Target, a bacteriocin immunity protein from Pediococcus: MKKADLINAIDETYKDEEVKKNPDIREFLLKFAQQLSEGRDVGLISVKLSNAITDYSLKNDFIIPKALSDLYAIAAKNAEKYRGIMSTNIWL

Starting binder, a 122-residue nanobody: EVQLVESGGRLVRTGGSLRLSCAASGFISSLNVMGWFRQAPGKEREVVAAIVLLNGKTWHADSVKGRFTISRDNAKNTVYLQMNSLKPEDTAVYYCAANRNLQRILDGPDYWGQGTQVTVSS

The predicted pose of the binder on its target:
């Protein structure tokens, strides 16, 4: 996935009505979008974003906005490729 | 479709230990979270533990923290529940569960196993 595509996915998530109401989610979304814009590696940011969404989810007993869950699916797929685990269906 | 098969449930004495296994098969690349639930006689099914499959981070219900540990084997598509310091109140049918999405695993998982009986005697 290209950097611009991940930035766009983050931006779409940021616009979600439930996400707008959540300062913790907004904070890490803006952070990662900025890091991507500054030239940080898409794979590395995908790993960090998926970890941030996981940490938020655990703290909230997996009650999270659907838009955030959808973003997780995108970030996790990129993170899997970055770590070199591809299409084998082994769990990390 | 995804199939979940639990094993390892048996009779154990109070204070004993037991490890449950849940093997996942089928379209498992769609799964993001797995967990364990239990249902004691006459009670509602309740969540025990969950694990995020990408990174292995875990969640445990307060009633089992320090005694039970969820884990996974990346190579075998299997999650485990290690149960230590077992009490009679842990007697229940234990169910493996899985979800395609990160959200709502604790109250609305997509897939269930058939269950495995754990009985803790005094």
């Amino acid at each position: 996935m290209k950097k611009a595509d991940l930035i766009n996915a983050i931006d779409e998530t940021y616009k979600d009505e439930e996400v707008k109401k959540n300062p913790d989610i907004r904070e890490f979304l803006l952070k990662f979008a900025q890091q991507l814009s500054e030239g940080r590696d898409v794979g590395l940011i995908s790993v960090k974003l998926s970890n941030a969404i996981t940490d938020y989810s655990l703290k909230n007993d997996f009650i999270i906005p659907k838009a955030l869950s959808d973003l997780y699916a995108i970030a996790a797929k990129n993170a899997e490729k970055y770590r070199g685990i591809m299409s084998t269906n082994i769990w990390l | 479709e995804v199939q979940l098969v639990e094993s390892g449930g048996r009779l154990v004495r109070t204070g004993g230990s037991l490890r449950l296994s849940c093997a996942a098969s089928g379209f498992i690349s769609s799964l993001n979270v797995m967990g364990w639930f239990r249902q004691a006689p006459g009670k509602e099914r309740e969540v025990v533990a969950a694990i995020v499959l990408l990174n292995g981070k875990t969640w445990h219900a307060d009633s089992v923290k320090g005694r039970f540990t969820i884990s996974r084997d990346n190579a075998k598509n299997t999650v485990y529940l290690q149960m230590n310091s077992l009490k009679p109140e842990d007697t229940a049918v234990y169910y493996c569960a899985a979800n395609r999405n990160l959200q709502r695993i604790l109250d609305g998982p997509d897939y269930w196993g058939q269950g495995t009986q754990v009985t803790v005697s005094s």

The site was a mostly helical surface running from target V47 to R83, including a loop that carried D61, F62 and I64. At the start, residues from all three binder CDRs gathered around target F62, CDR2 lay against target T54 and L58, and CDR3 reached target S69 and Y72. Part of CDR1 and the framework also met W91 in the target's C-terminal tail. Numbering is sequential along each chain and follows no antibody scheme. Every structure here, and every gain, loss or tie, was computed rather than measured. Each design was built on, and compared with, the best one so far, called the baseline.

Following L54R in CDR2 and R104K in CDR3, the binder was predicted to bind far less tightly than the starting design. Binder L54 had rested on target A76, and R104 had shared a main-chain hydrogen bond with target F62. The variant could not be placed reliably, so its contacts were unknown and neither substitution could be blamed alone.

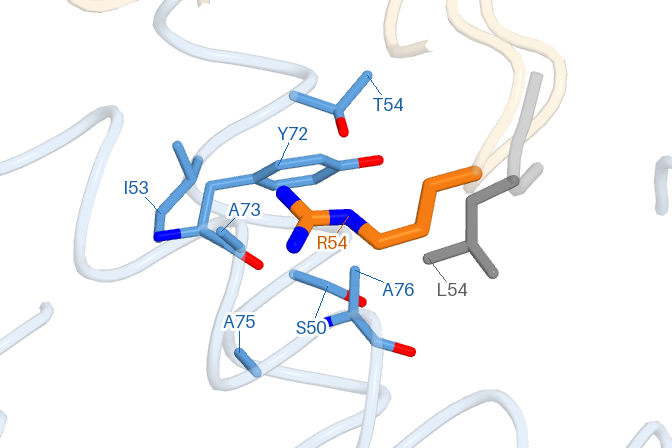
L54R laid onto the earlier pose near target Y72 and A76, with the old side chain gray, the new one orange and target residues blue. Throughout, dashed lines are the polar contacts of just the one model drawn; the text follows the consensus of the predictions, so the two can differ.

The I28T variant, altered in CDR1, was expected to bind more tightly than the baseline. Isoleucine had touched target N89 and W91, whereas the smaller, more polar threonine made no lasting contact. Binder A24, R72 and N74 also lost packing against the tail. These losses did not explain the gain, but suggested that this packing was dispensable. I28T was carried forward.

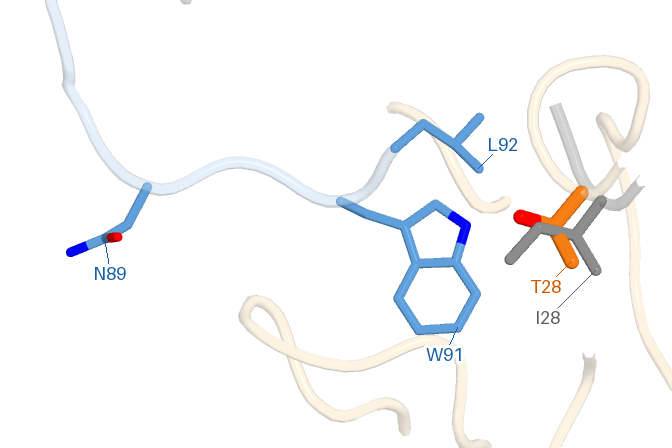
I28T beside target N89, W91 and L92.

Checked in silico, V52T with L54I looked like a large downgrade. Binder V52 had touched target T54 and F62, but threonine kept only T54. Isoleucine at 54 still met target A76 and E80, as leucine did in this baseline, but lost the hydrogen bond from its backbone to target R83. Either a hydroxyl near the F62 ring or branching close to the backbone at 54 might have been responsible.

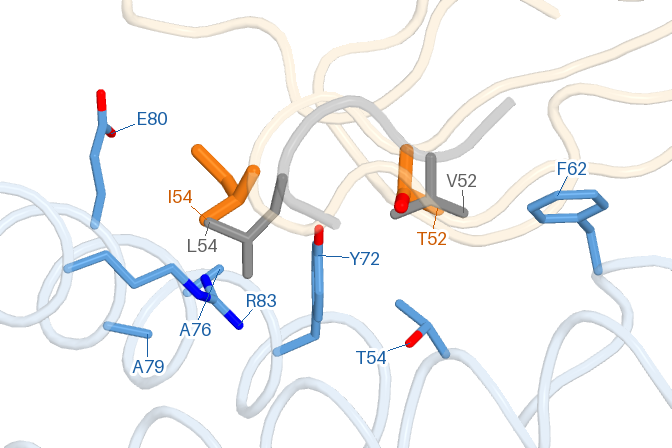
V52T and L54I with target T54, F62, A76, E80 and R83.

Following Q103I in CDR3, predicted binding was much weaker. Glutamine had lain against target I64, K66 and S69, a mixed patch that plausibly suited a flexible side chain with a polar tip. The isoleucine variant gave no dependable bound structure to inspect.

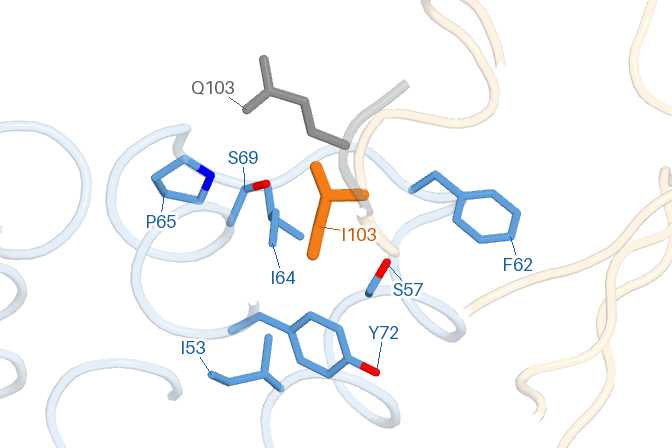
Q103I near target I64, P65 and S69.

The L106G variant was expected to bind far less tightly than the baseline. This CDR3 leucine had covered target D61 and F62, and without it the binder's placement became uncertain. Glycine removed the nonpolar side chain and may also have loosened the loop.

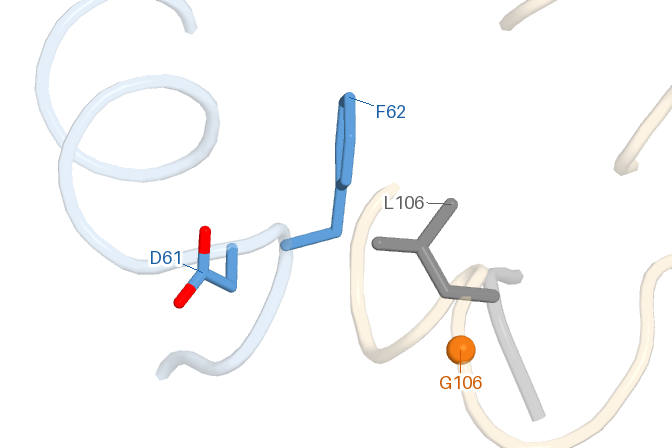
L106G beside target D61 and F62.

An in silico check of N101K in CDR3 suggested a wash. Asparagine and lysine both only grazed target S69, so the added charge apparently found no useful partner. The baseline kept N101.

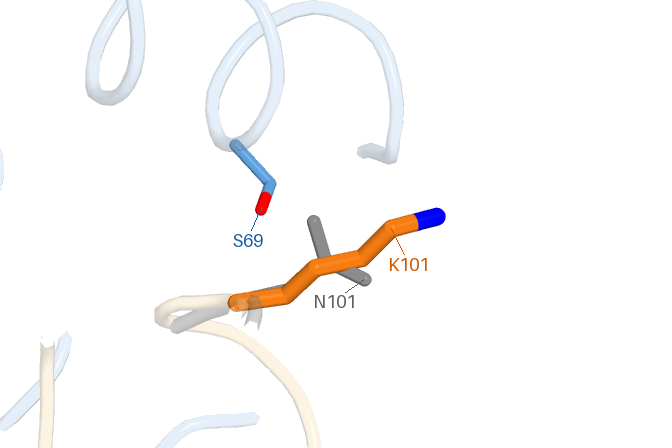
N101K next to target S69.

Following N32K in CDR1, the binder was predicted to hold the target about as tightly as the baseline did. Lysine leaned on target Y72, as asparagine had. Elsewhere, binder Q103 gained a hydrogen bond to the backbone of target I64 while binder N55 lost its bond to target T54, shifts that may have cancelled. N32K was not kept.

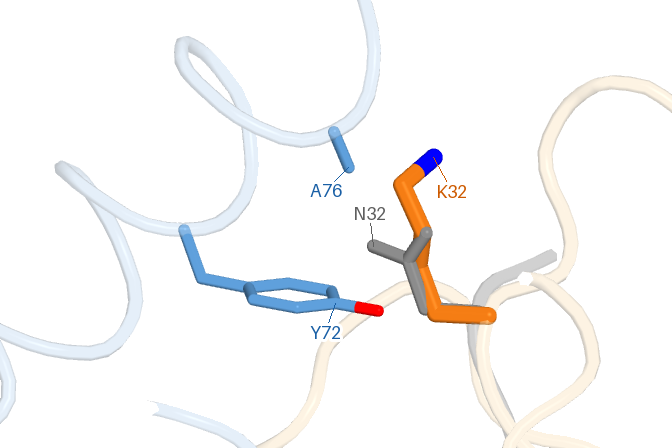
N32K with target Y72 and A76.

The L54A variant was expected to bind much more weakly than the baseline. Leucine had spanned target A76 and E80, with its backbone hydrogen-bonded to target R83, while alanine merely brushed target Y72 and R83. This design isolated position 54, and suggested that a methyl group was too short to cover the helix surface around the small A76.

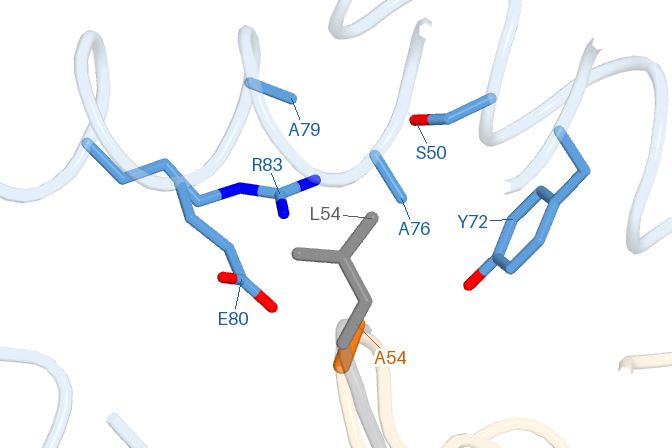
L54A among target Y72, A76, E80 and R83.

Checked in silico, G108S in CDR3 looked like an upgrade. Neither residue touched the target consistently, and packing was lost between binder A50 and target F62 and between binder L102 and target I64. The contacts therefore offered no explanation, although serine might have steadied the loop by restricting its backbone. G108S joined I28T in the baseline.

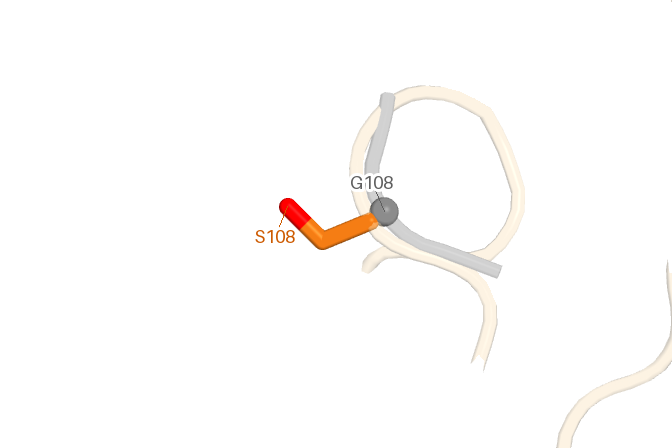
G108S, with no target residue close enough to be drawn.

Following N101K and Q103I together, predicted binding fell sharply. Where asparagine had skimmed target S69, K101 formed a salt bridge with target D70 but also sat near the like charge of target K66. I103 kept glutamine's contact with K66 and added packing and a main-chain hydrogen bond to S69. Repulsion or loss of the glutamine amide may have outweighed these additions.

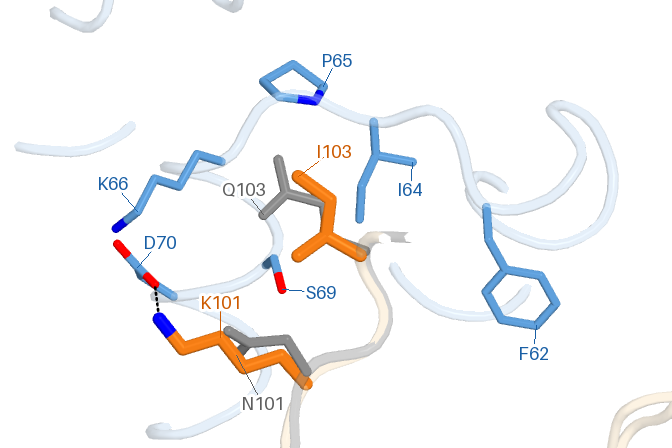
N101K and Q103I with target K66, S69 and D70.

The Q103I variant, now made alone on the S108 baseline, was again expected to bind far less tightly. Isoleucine touched target S69 as well as K66. Its neighbour L102 regained target I64 but lost F62, while binder A50 returned to F62. Q103I was thus sufficient for a large predicted loss without K101, perhaps because a β-branched residue fitted this part of CDR3 poorly.

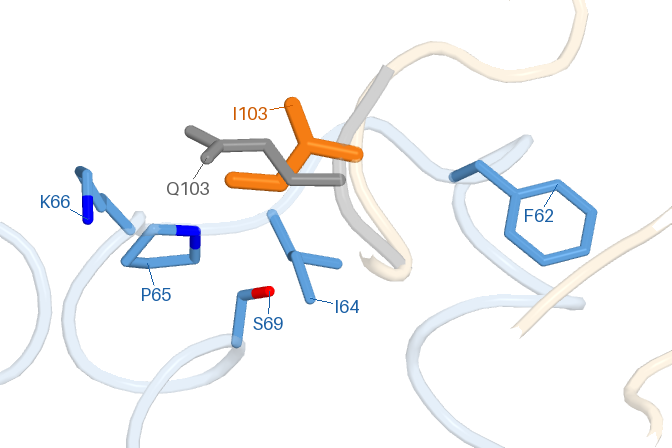
Q103I near target F62, I64, K66 and S69.

In silico, N32D with L54D came out as a downgrade. D32 stayed against target Y72. D54 traded leucine's packing on target A76 and E80 for a hydrogen bond to Y72 and a salt bridge with target R83. Binder T28 and N74 gained hydrogen bonds to the tail, and binder K57 came off target T54. The new polar bonds may not have repaid the cost of stripping water from the carboxylates, though the two substitutions were not separated.

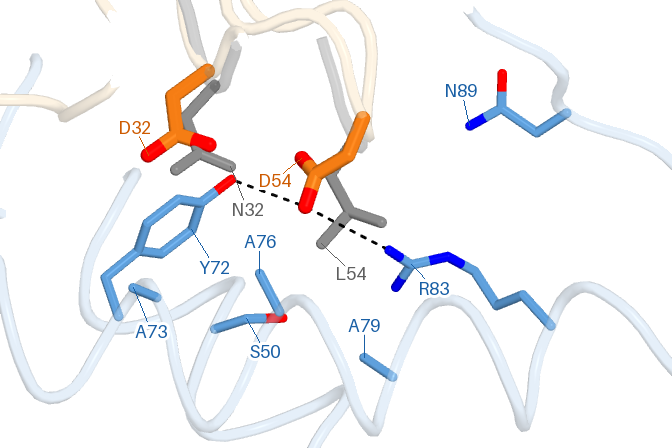
N32D and L54D with target Y72, A76 and R83.

Following Q103E and the reversion S108G, the binder was predicted to bind less tightly. Glutamate turned the contact with target K66 into a salt bridge, hydrogen-bonded to target S69 and touched target I64, while position 108 still had no stable partner. Because the design also undid an earlier gain, the loss could not be assigned to glutamate. Q103 and S108 stayed.

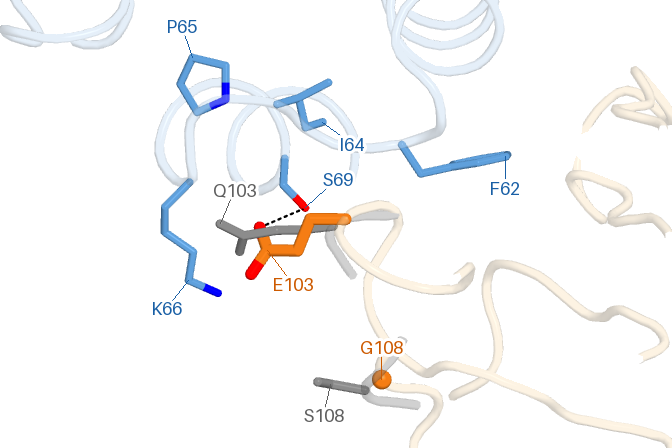
Q103E and S108G with target I64, K66 and S69.

The L102Y variant was expected to bind much less tightly than the baseline. Leucine had sat against target F62 and Y72, with its backbone hydrogen-bonded to target S69. No trustworthy complex emerged with tyrosine, whose larger, rigid, hydroxyl-bearing ring may not have fitted the same space.

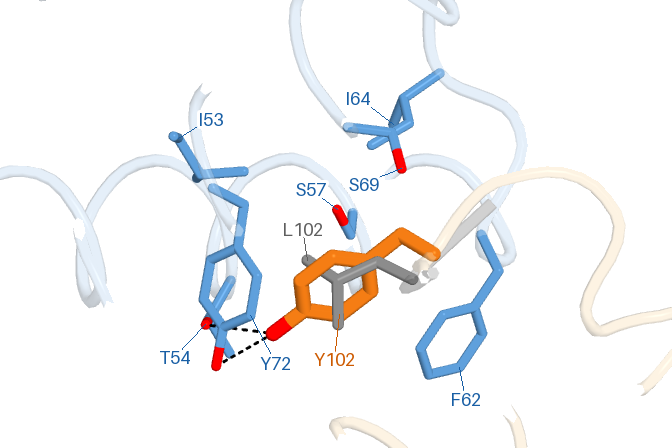
L102Y among target F62, S69 and Y72.

Checked in silico, N55F in CDR2 with R104K looked like an upgrade. Asparagine had hydrogen-bonded to target N51 and T54. Phenylalanine instead lay across target S50, N51 and T54, while binder K57 took up a hydrogen bond to N51 and binder A50 regained target F62. K104 lost the main-chain bond to F62 and had no persistent contact. An aromatic face covering the helix was a plausible source of the gain, but neither substitution was tried alone. Both entered the baseline.

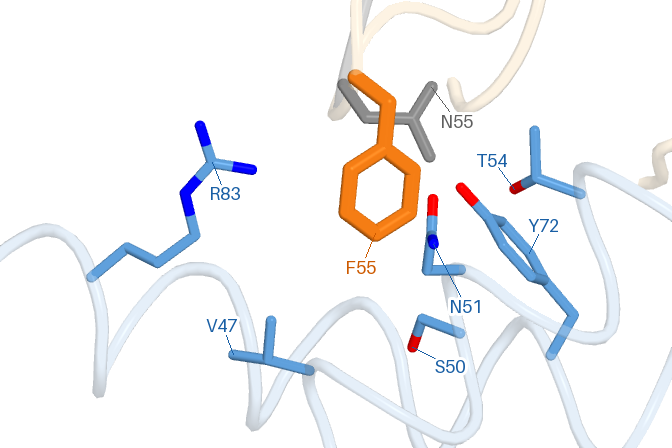
N55F beside target S50, N51 and T54.

Following L102N, modelled binding was far weaker, and the binder had no well-defined position on the target. Asparagine is close to leucine in size, but its amide was probably a poor replacement against the rings of target F62 and Y72. Together with L102Y, this suggested that both shape and nonpolar character mattered here.

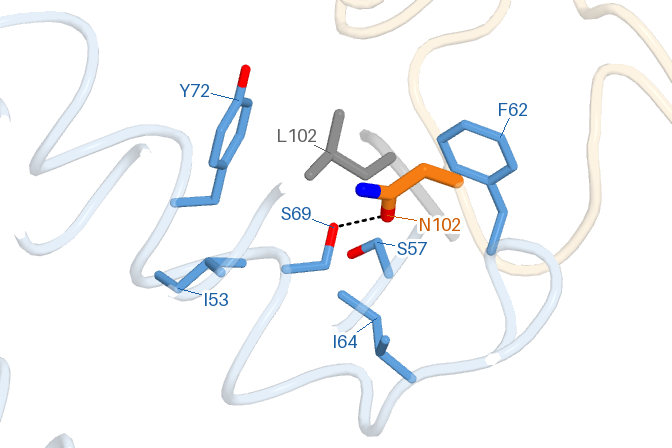
L102N near target F62, S69 and Y72.

The W59N variant, altered in CDR2, was expected to bind less tightly than the baseline. Tryptophan had hydrogen-bonded to target D61 while resting against it and target F62. Asparagine kept a bond to D61 and added another to the backbone of target L58, which binder V52 now touched too. The indole's packing was gone, however, and hydrogen bonds apparently could not replace it. W59 was retained.

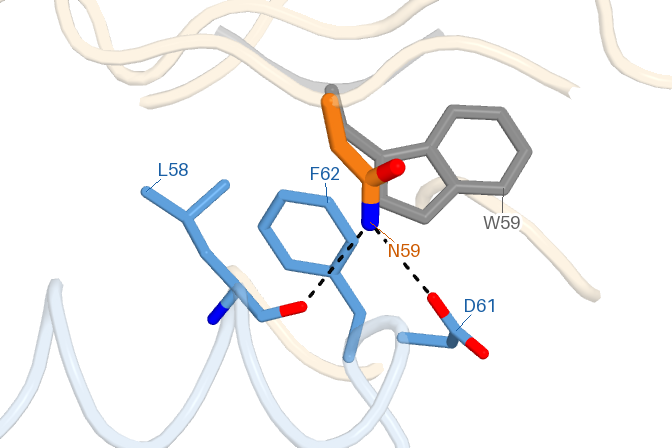
W59N with target L58, D61 and F62.

The best design overall carried I28T, N55F, R104K and G108S. It was predicted to bind far more tightly than the start, with a confidently modelled interface.

Final sequence: EVQLVESGGRLVRTGGSLRLSCAASGFTSSLNVMGWFRQAPGKEREVVAAIVLLFGKTWHADSVKGRFTISRDNAKNTVYLQMNSLKPEDTAVYYCAANRNLQKILDSPDYWGQGTQVTVSS

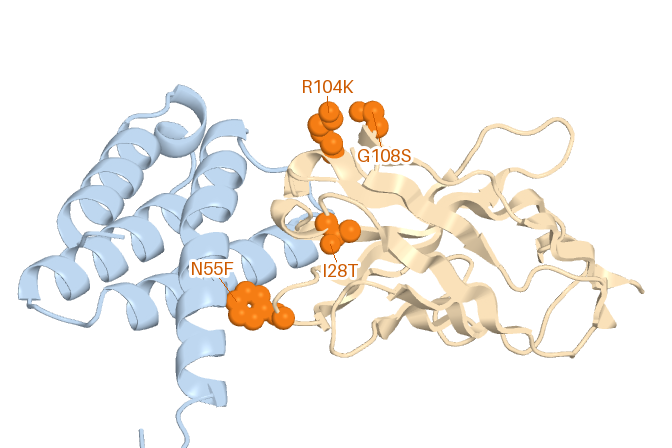
The whole final complex, with the target pale blue, the binder pale orange and the side chains that differ from the start as orange spheres.

Taken together, the predictions favored a binder that surrounded target F62 with nonpolar side chains, here V33, A50, V52, W59, L102, I105 and L106. Single substitutions supported leucine at 102, which also reached target Y72, leucine over glycine at 106, and a broad aromatic at 59 that could also hydrogen-bond to target D61. Along the helices, the favored binder placed L54 over target A76 and E80, paired K57 with target D55, and laid F55, introduced together with K104, across target S50, N51 and T54. Flexible, polar glutamine was preferred at binder 103, beside target K66. Binder T28 and S108 helped without lasting target contacts, and positions 32 and 101 each tolerated lysine without benefit.

The predictions argued against cutting back binder positions 54, 59 or 106, against tyrosine or asparagine at 102, and against isoleucine at 103. No design that replaced L54 or added a salt bridge improved on its baseline, so they favored preserving the nonpolar core over trading it for extra polar bonds.